Biochemist: The target is Flagellar assembly protein T C-terminal domain-containing protein.

Its sequence: MTMEVNGKVVRIISKSEVIIDIGRDAHVEVGDKVEIIVVGDKITDDNGRSLGYFTFQKDSLEVTHTEPSFAVAQKIHVEHASGPYANLFSQMSKSLTQIYGTSTTSKTPRDLDIQEDEIKPLAQTTLEDKTIHVGDQVRVFTS

The starting antibody Fv, numbered sequentially along each chain: VH: EVKLQESGPSLVKPSQTLSLTCSVTGDSASVRGWSWIRQFPGNRLEYMGFVYGEGSTYYNPSLKSRISITRDTSKNQYYLDLNSVTTEDTAVYYCANSSGTYWGQGTTVTVSS VL: DIELTQSPATLSVTPGNSVSISCRASQSIESKDGVFGLFWYQQKSHESPRLLIKYGSDLESGIPSRFSGSGSGTDFTLSINSVETEDLAVYFCQQKYRPHTTFGGGTKLEIK

Co-folded model of the target and the binder:
């Protein structure tokens, strides 16, 4: 099954490529998904037991080359254009595609019925820095 | 040069947890993955799992419900816990780095009443 | 699981002669990079395994050049040219192609 292996960006080698400190010794293969992340708040249950961390994703890359102790990950754009409207969707994606060829349903948040004194906001609610840096955390999804 | 040393009990009773320590000395800063391998009577080797980088683990599916591999970076130590042992877990236990370049001497563990 | 079958199980040789040990994988272990995740180890009596060959054919540093590895796909061979008496050992192959790494059953090399 799919396994997650955590590591870091150790070098930025071009506008589209980074080197990560995870390689074949951790079962990384060409084609594996790489997420560059920021780790936020620790989430605990009522007993203080850790359930994990809230994470933000800066980007998603694909492994293109492996070595025993490192790999190259690259930003790969895969565009699955099908049907007669593929170019139209590309042109309209920023304006009116929602009306023309897809669902008309919109989703907006609504208030819950809650106790206000039980609200515990996250310390970080948005991704403040989207720029990729050396030292950024990554996770690799292996076979 | 990197040196590995296994330590822990040589005798464990059935149903107990086997706990072993791998102590690493020398220039190990470039090594990011540490594995446990065991060798049964009759020489058969079985890969048990690894811990990599900041604590990512992989376990042999045949052991997944019973095995835990952890690390203590401050002590440069790596640990194996194998729960609910039986006599079939009697083996020599090795720690090694992921590349297979460095192996410990091995520690013999017998599971017996 | 990828099973590794070694043959022969036991091999006797006179010093100075050459031998070959086979390791066959139940399915191809070639990565998309064209790398074979196949490794060879030597284990002498009462010792831990010693890495000989990496990635099917790459000789580990400090290993005598009489050892060599070859093969591709599912079929791999460890060759020992002009066997010496210190080569008495059990030899294991290991695959690391998939996250579920496995070992072969071993080949015992005896010296006549």
């Amino acid at each position: 099954m799919t396994m997650e292996v955590n590591g870091k960006v150790v070098r930025i080698i071009s506008k589209s490529e980074v080197i990560i400190d995870i390689g074949r010794d951790a079962h990384v293969e060409v084609g594996d998904k790489v997420e560059i992340i920021v780790v936020g708040d620790k989430i605990t249950d009522d007993n203080g037991r850790s359930l994990g961390y809230f994470t933000f994703q800066k980007d998603s890359l694909e492994v293109t080359h492996t070595e025993p102790s490192f790999a190259v990950a690259q930003k790969i754009h895969v565009e699955h254009a099908s049907g007669p409207y593929a170019n139209l969707f590309s042109q309209m994606s920023k304006s009116l595609t929602q009306i023309y060829g897809t669902s008309t349903t919109s989703k907006t948040p609504r208030d819950l019925d809650i106790q206000e004194d039980e609200i515990k906001p996250l310390a970080q609610t948005t991704l403040e820095d989207k720029t990729i840096h050396v030292g950024d955390q990554v996770r690799v999804f292996t076979s | 040069e990197v040196k590995l040393q296994e330590s822990g009990p040589s005798l464990v009773k059935p149903s107990q947890t086997l706990s072993l320590t791998c102590s690493v000395t020398g220039d190990s800063a470039s090594v990011r993955g540490w594995s446990w391998i065991r060798q049964f009577p009759g020489n058969r080797l079985e890969y048990m799992g690894f811990v990599y980088g900041e604590g990512s683990t992989y376990y042999n599916p045949s052991l997944k419900s019973r095995i835990s591999i952890t690390r203590d970076t401050s002590k440069n130590q790596y640990y194996l816990d194998l729960n609910s042992v039986t006599t079939e877990d009697t083996a020599v236990y090795y720690c090694a780095n992921s590349s297979g370049t460095y192996w410990g001497q091995g520690t013999t563990v017998t599971v017996s009443s | 699981d990828i099973e590794l079958t070694q043959s022969p199980a036991t091999l006797s040789v006179t010093p100075g002669n050459s031998v070959s040990i086979s390791c066959r994988a139940s399915q191809s272990i070639e990565s998309k990079d064209g790398v074979f995740g196949l490794f060879w180890y030597q284990q002498k009596s009462h010792e831990s395994p010693r890495l000989l060959i990496k990635y099917g054919s790459d000789l580990e540093s400090g290993i005598p050049s009489r050892f060599s590895g070859s093969g591709s796909g599912t079929d791999f061979t460890l060759s020992i040219n002009s066997v010496e008496t210190e080569d008495l050992a059990v030899y294991f192959c290991q695959q690391k192609y998939r996250p579920h790494t496995t070992f072969g059953g071993g080949t015992k090399l005896e010296i006549k």

Structural biologist: All structures and binding outcomes here are computed predictions, with nothing measured experimentally.

Biochemist: What comes of isoleucine in place of heavy Phe50, together with leucine in place of light Pro99?

Structural biologist: The starting design, our reference, has no reliable placement on the target, so its contacts are unknown. This variant ranks lower. Its placement is also uncertain, leaving no structural explanation.

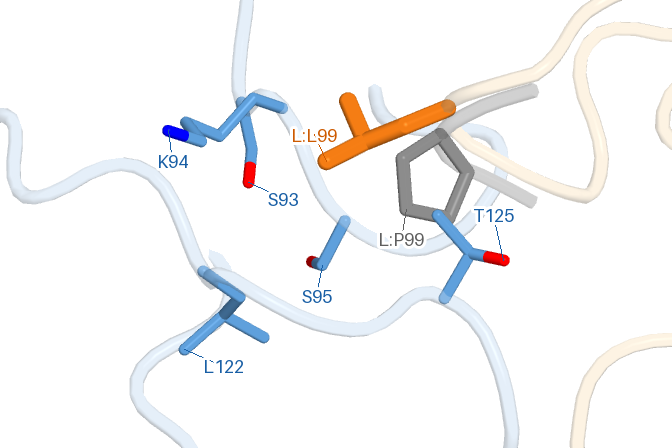
Leucine (orange) in place of light Pro99 (gray), with the old binder overlaid on the new pose and target Ser93, Lys94, Ser95, Leu122 and Thr125 in blue. Dashes in these pictures mark polar contacts in a single prediction; the text follows the consensus of the predictions, so the two can differ.

Biochemist: And glutamate in place of light Tyr55?

Structural biologist: That CDR-L2 tyrosine has no identifiable partners in the reference. Predicted binding is reduced, and without a trustworthy pose I cannot say why.

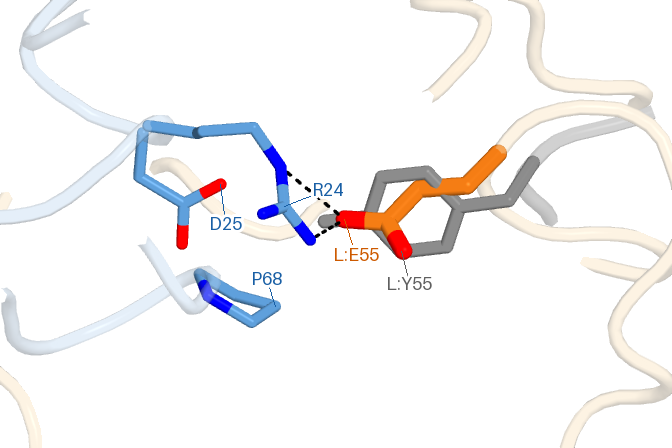
Glutamate in place of light Tyr55, with target Arg24, Asp25 and Pro68.

Biochemist: What about tyrosine in place of heavy Arg32?

Structural biologist: The contacts of this CDR-H1 arginine are likewise unresolved. The variant scores below the reference and still does not settle on a site.

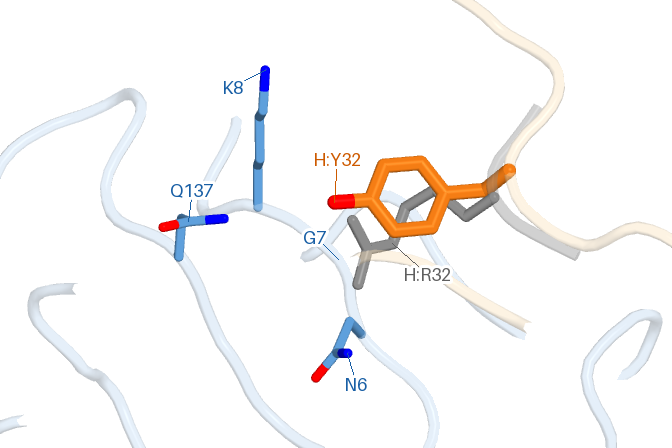
Tyrosine in place of heavy Arg32, the old binder overlaid on the new pose, with target Asn6, Gly7, Lys8 and Gln137.

Biochemist: Suppose we have glutamine in place of light Asp33 and aspartate in place of light Pro99?

Structural biologist: Neither original residue can be placed against the target. The pair is predicted to be harmful, and the pose remains too doubtful to blame either substitution.

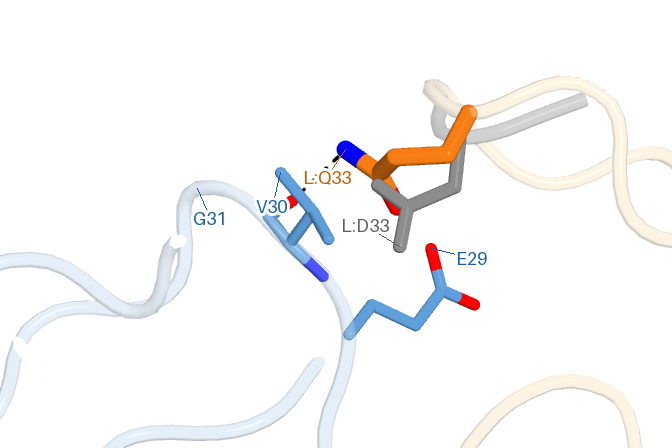
Glutamine in place of light Asp33, the old binder overlaid on the new pose, with target Glu29, Val30 and Gly31.

Biochemist: How does leucine in place of light Pro99 fare alone?

Structural biologist: The proline, in CDR-L3, has no dependable contacts. Predicted binding is improved, and this becomes the reference. There is now a defined pose, with the leucine nestled against target Thr2, Met3, His27 and Ser143 and a backbone-to-backbone hydrogen bond to that serine. Leucine offers a longer nonpolar reach and a backbone NH that proline lacks, and either may help. This also suggests that heavy Ile50 was the liability in the earlier pairing.

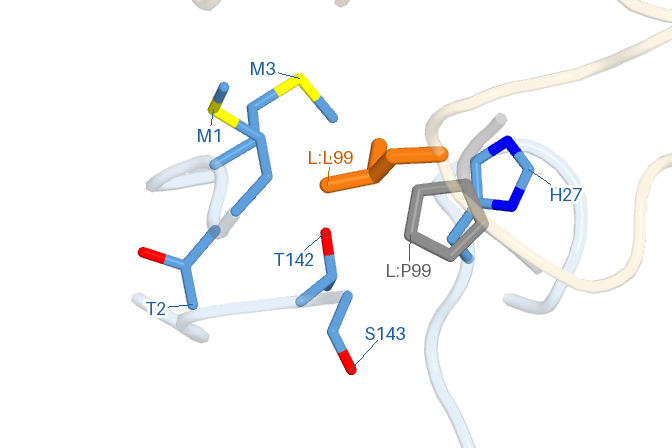
Leucine in place of light Pro99, with target Thr2, Met3, His27 and Ser143.

Biochemist: What about phenylalanine in place of heavy Tyr58, plus alanine in place of heavy Ser98?

Structural biologist: The CDR-H2 tyrosine rests on target Met1, while the CDR-H3 serine grazes target Asp25. The variant ranks higher, so both substitutions carry forward. Each removes a hydroxyl, but the contacts stay much the same and reveal neither the cause nor which one matters.

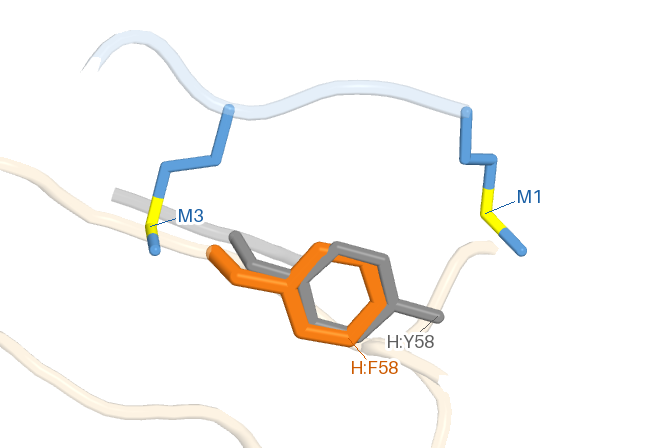
Phenylalanine in place of heavy Tyr58, with target Met1 and Met3.

Biochemist: And isoleucine in place of light Val35, with lysine in place of light Tyr97?

Structural biologist: The CDR-L1 valine lies against target Arg24, and the CDR-L3 tyrosine only brushes target His27 and Glu29. Together the substitutions are predicted to strengthen binding, and both are kept. Isoleucine retains the packing, while lysine forms a salt bridge with target Glu29, taking over from light Arg98.

Elsewhere, heavy Tyr52 gains packing on target Ile22 and a hydrogen bond to the target Gly23 backbone. Light Tyr55 leaves target Pro68 and hydrogen-bonds to target Arg24, and light Asp33 loses its hydrogen bond to target Thr66. The new charge pair plausibly helps, but its effect cannot be separated from the isoleucine's.

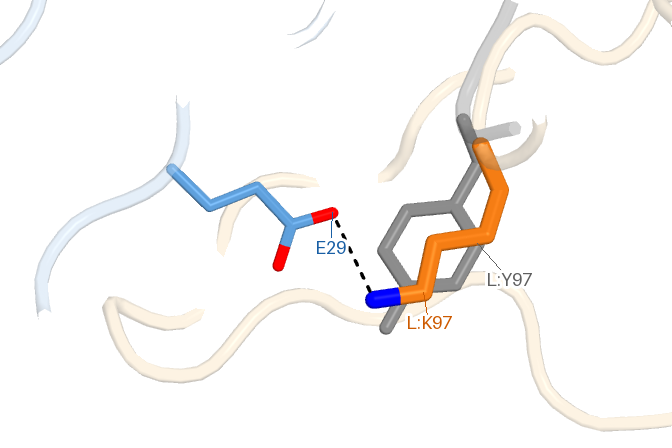
Lysine in place of light Tyr97, with target Glu29.

Biochemist: What does arginine in place of light Lys32 do?

Structural biologist: This CDR-L1 lysine skims target Glu29, Val30 and Gly31. Predicted binding is essentially unchanged, so the reference stands. Arginine adds a hydrogen bond to the target Val30 backbone and a salt bridge with target Asp32, but these may only repay the cost of shedding water and fixing a flexible side chain.

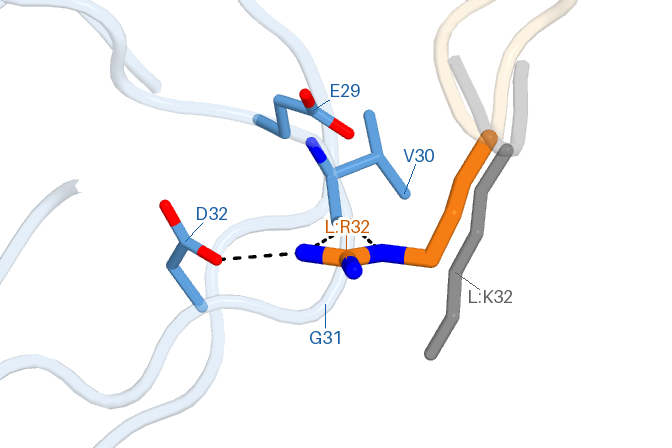
Arginine in place of light Lys32, with target Glu29, Val30, Gly31 and Asp32.

Biochemist: How about tyrosine in place of heavy Glu54?

Structural biologist: The glutamate, in CDR-H2, hardly reaches target Asn6. The variant scores above the reference and replaces it. Tyrosine lies against target Gly7, Lys8 and Asp21 and hydrogen-bonds to that aspartate. The ring probably fills unused space while putting a hydrogen-bond donor, instead of a negative charge, near an acidic group.

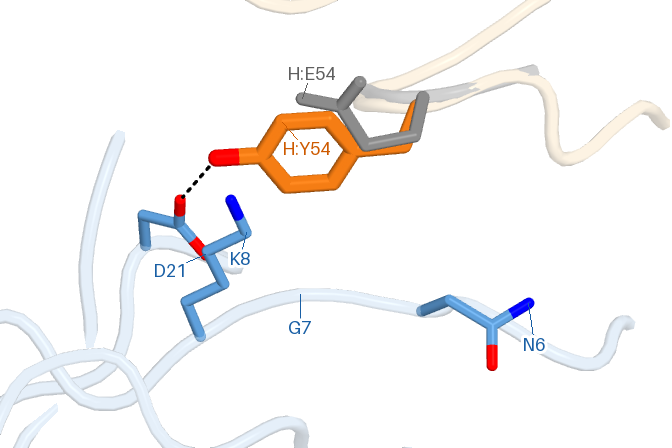
Tyrosine in place of heavy Glu54, with target Asn6, Gly7, Lys8 and Asp21.

Biochemist: What happens now with proline in place of light Leu99?

Structural biologist: Here the leucine touches target Thr2, Met3, His27, Thr142 and Ser143, keeping its backbone bond to the serine. The reversal is predicted to weaken binding, so leucine stays. Proline makes no lasting contact, heavy Phe50 loses target Met3, and heavy Tyr52 loses target Val5 and Gly23. New contacts, such as heavy Phe58 on target Met3, apparently do not compensate. The leucine seems to help seat the heavy chain too.

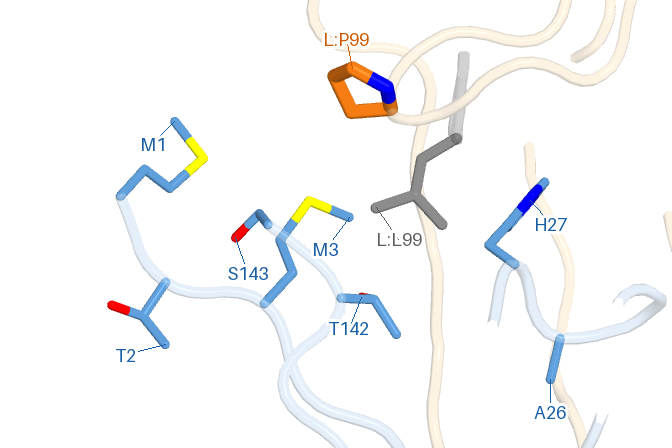
Proline in place of light Leu99, with target Thr2, Met3, His27, Thr142 and Ser143.

Biochemist: And histidine in place of both heavy Ser56 and light Lys96?

Structural biologist: The CDR-H2 serine hydrogen-bonds to the backbone of target Glu4 and Asn6, and the CDR-L3 lysine uses its own backbone to bond with target His27. This variant ranks far lower and is dropped. Heavy His56 keeps the target Glu4 bond and touches target Val5, but loses the bond to target Asn6. Light His96 keeps the backbone bond and lies against target Asp25 and His27. Heavy Phe50, Tyr52 and Pro61 all lose some packing. A small hydroxyl may fit that target strand better than a ring does, though either histidine could be responsible.

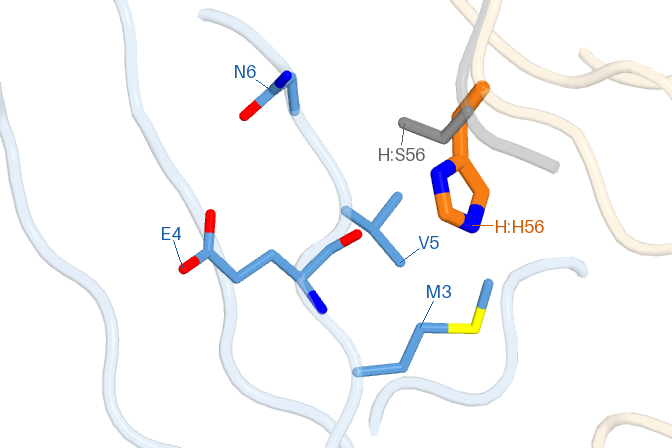
Histidine in place of heavy Ser56, with target Met3, Glu4, Val5 and Asn6.

Biochemist: What about phenylalanine in place of heavy Tyr52?

Structural biologist: This CDR-H2 tyrosine sits among target Val5, Ile22, Asp25 and Ala26 and hydrogen-bonds to the target Gly23 backbone. Predicted binding is reduced, and tyrosine is retained. Phenylalanine preserves the ring's packing but loses the bond, which points to the hydroxyl as the useful feature. Heavy Phe50 also slips off target Ala26, and light Leu99 off target Thr142.

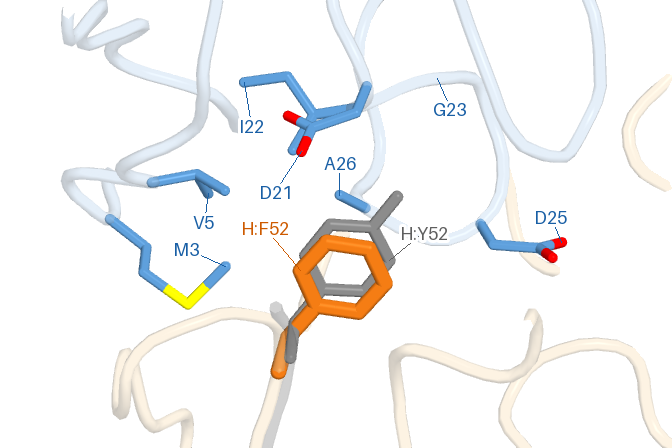
Phenylalanine in place of heavy Tyr52, with target Val5, Ile22, Gly23, Asp25 and Ala26.

Biochemist: Suppose arginine in place of light Lys32 comes with serine in place of light Arg98?

Structural biologist: The lysine makes glancing contact with target Glu29 and Val30, as the CDR-L3 arginine does with target His27 and Ser143. The pair is predicted to be harmless but brings no clear gain, so neither is adopted. Light Arg32 again bonds to target Val30 and Asp32, and its backbone bonds to target Glu29. Light Ser98 stays as marginal as its predecessor. Both positions look peripheral in this pose.

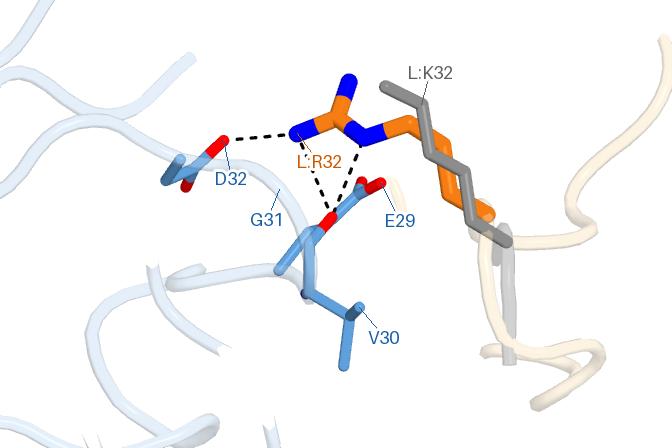
Arginine in place of light Lys32, shown with target Glu29 through Asp32.

Biochemist: How does isoleucine in place of heavy Phe50 fare alone?

Structural biologist: That CDR-H2 ring presses against target Met3 and Ala26. The variant scores far below the reference and is set aside. Isoleucine finds no stable contact, and heavy Tyr52 loses its hold on target Ile22, Gly23 and Asp25, although heavy Tyr54 picks up target Asn6 and heavy Phe58 picks up target Met3. Being nonpolar seems insufficient: the ring's length and flat shape probably let it reach the target and support its neighbor.

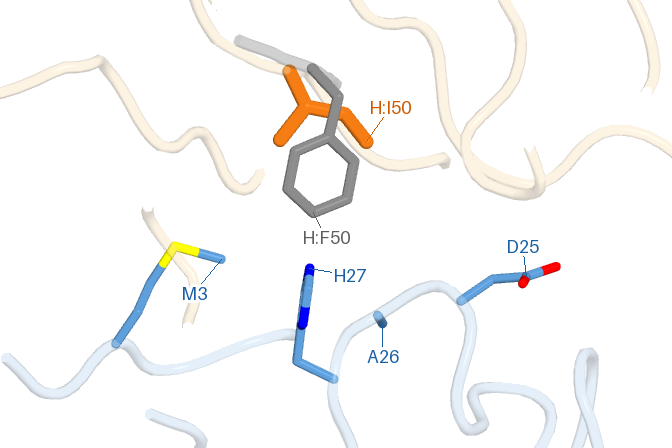
Isoleucine in place of heavy Phe50, with target Met3, Asp25, Ala26 and His27.

Biochemist: And glycine in place of light Lys97?

Structural biologist: The lysine lies along target Glu29 and forms a salt bridge with it. Predicted binding is greatly reduced, so lysine remains. Glycine makes only a backbone hydrogen bond to target His27. Light Arg98 reclaims target Glu29 and bonds to the target Ser143 backbone, yet heavy Phe50 loses target Met3 and Ala26, and heavy Tyr52 loses target Val5. Where the positive charge comes from may matter, and glycine may also loosen the loop.

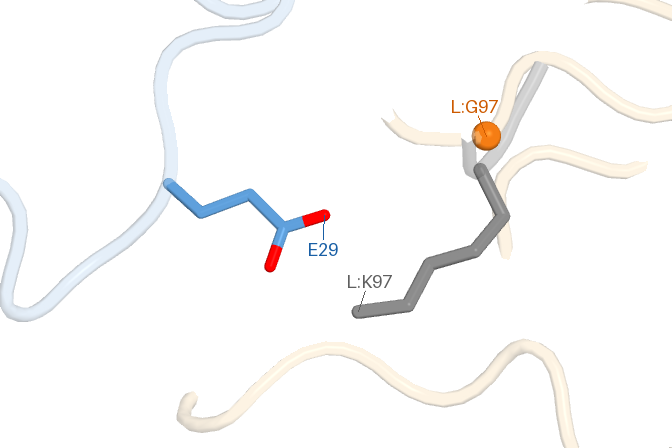
Glycine in place of light Lys97, with target Glu29.

Biochemist: Which design ranks highest overall?

Structural biologist: The one carrying heavy Tyr54, Phe58 and Ala98 with light Ile35, Lys97 and Leu99. It ranks far higher than the start, and its interface is predicted with confidence.

Its sequence: VH: EVKLQESGPSLVKPSQTLSLTCSVTGDSASVRGWSWIRQFPGNRLEYMGFVYGYGSTFYNPSLKSRISITRDTSKNQYYLDLNSVTTEDTAVYYCANASGTYWGQGTTVTVSS VL: DIELTQSPATLSVTPGNSVSISCRASQSIESKDGIFGLFWYQQKSHESPRLLIKYGSDLESGIPSRFSGSGSGTDFTLSINSVETEDLAVYFCQQKKRLHTTFGGGTKLEIK

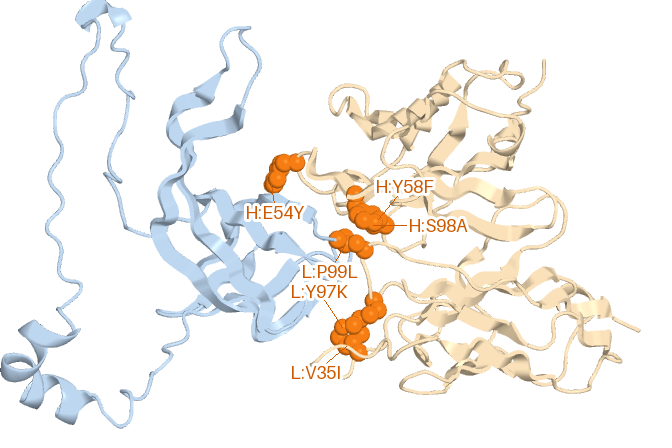
The whole final complex, with the target pale blue, the binder pale orange and side chains that differ from the start as orange spheres.

Biochemist: So what does this target want from a binder?

Structural biologist: The predictions favor covering the nonpolar patch around target Met3, Val5, Ile22 and Ala26, using an aromatic ring at heavy 50, tyrosine at heavy 52 and leucine at light 99. Around it, they favor polar partners: tyrosine at heavy 54 for target Asp21, which also forms a salt bridge with heavy Arg32, and lysine at light 97 for target Glu29. Serine at heavy 56 appears to suit the target's strand backbone, though its support, like that for heavy Phe58, heavy Ala98 and light Ile35, comes only from paired substitutions.

They disfavor proline at light 99, glycine at light 97, isoleucine at heavy 50, removing the hydroxyl at heavy 52, and histidines together at heavy 56 and light 96. Extra polar contacts from light 32 bring no clear predicted benefit.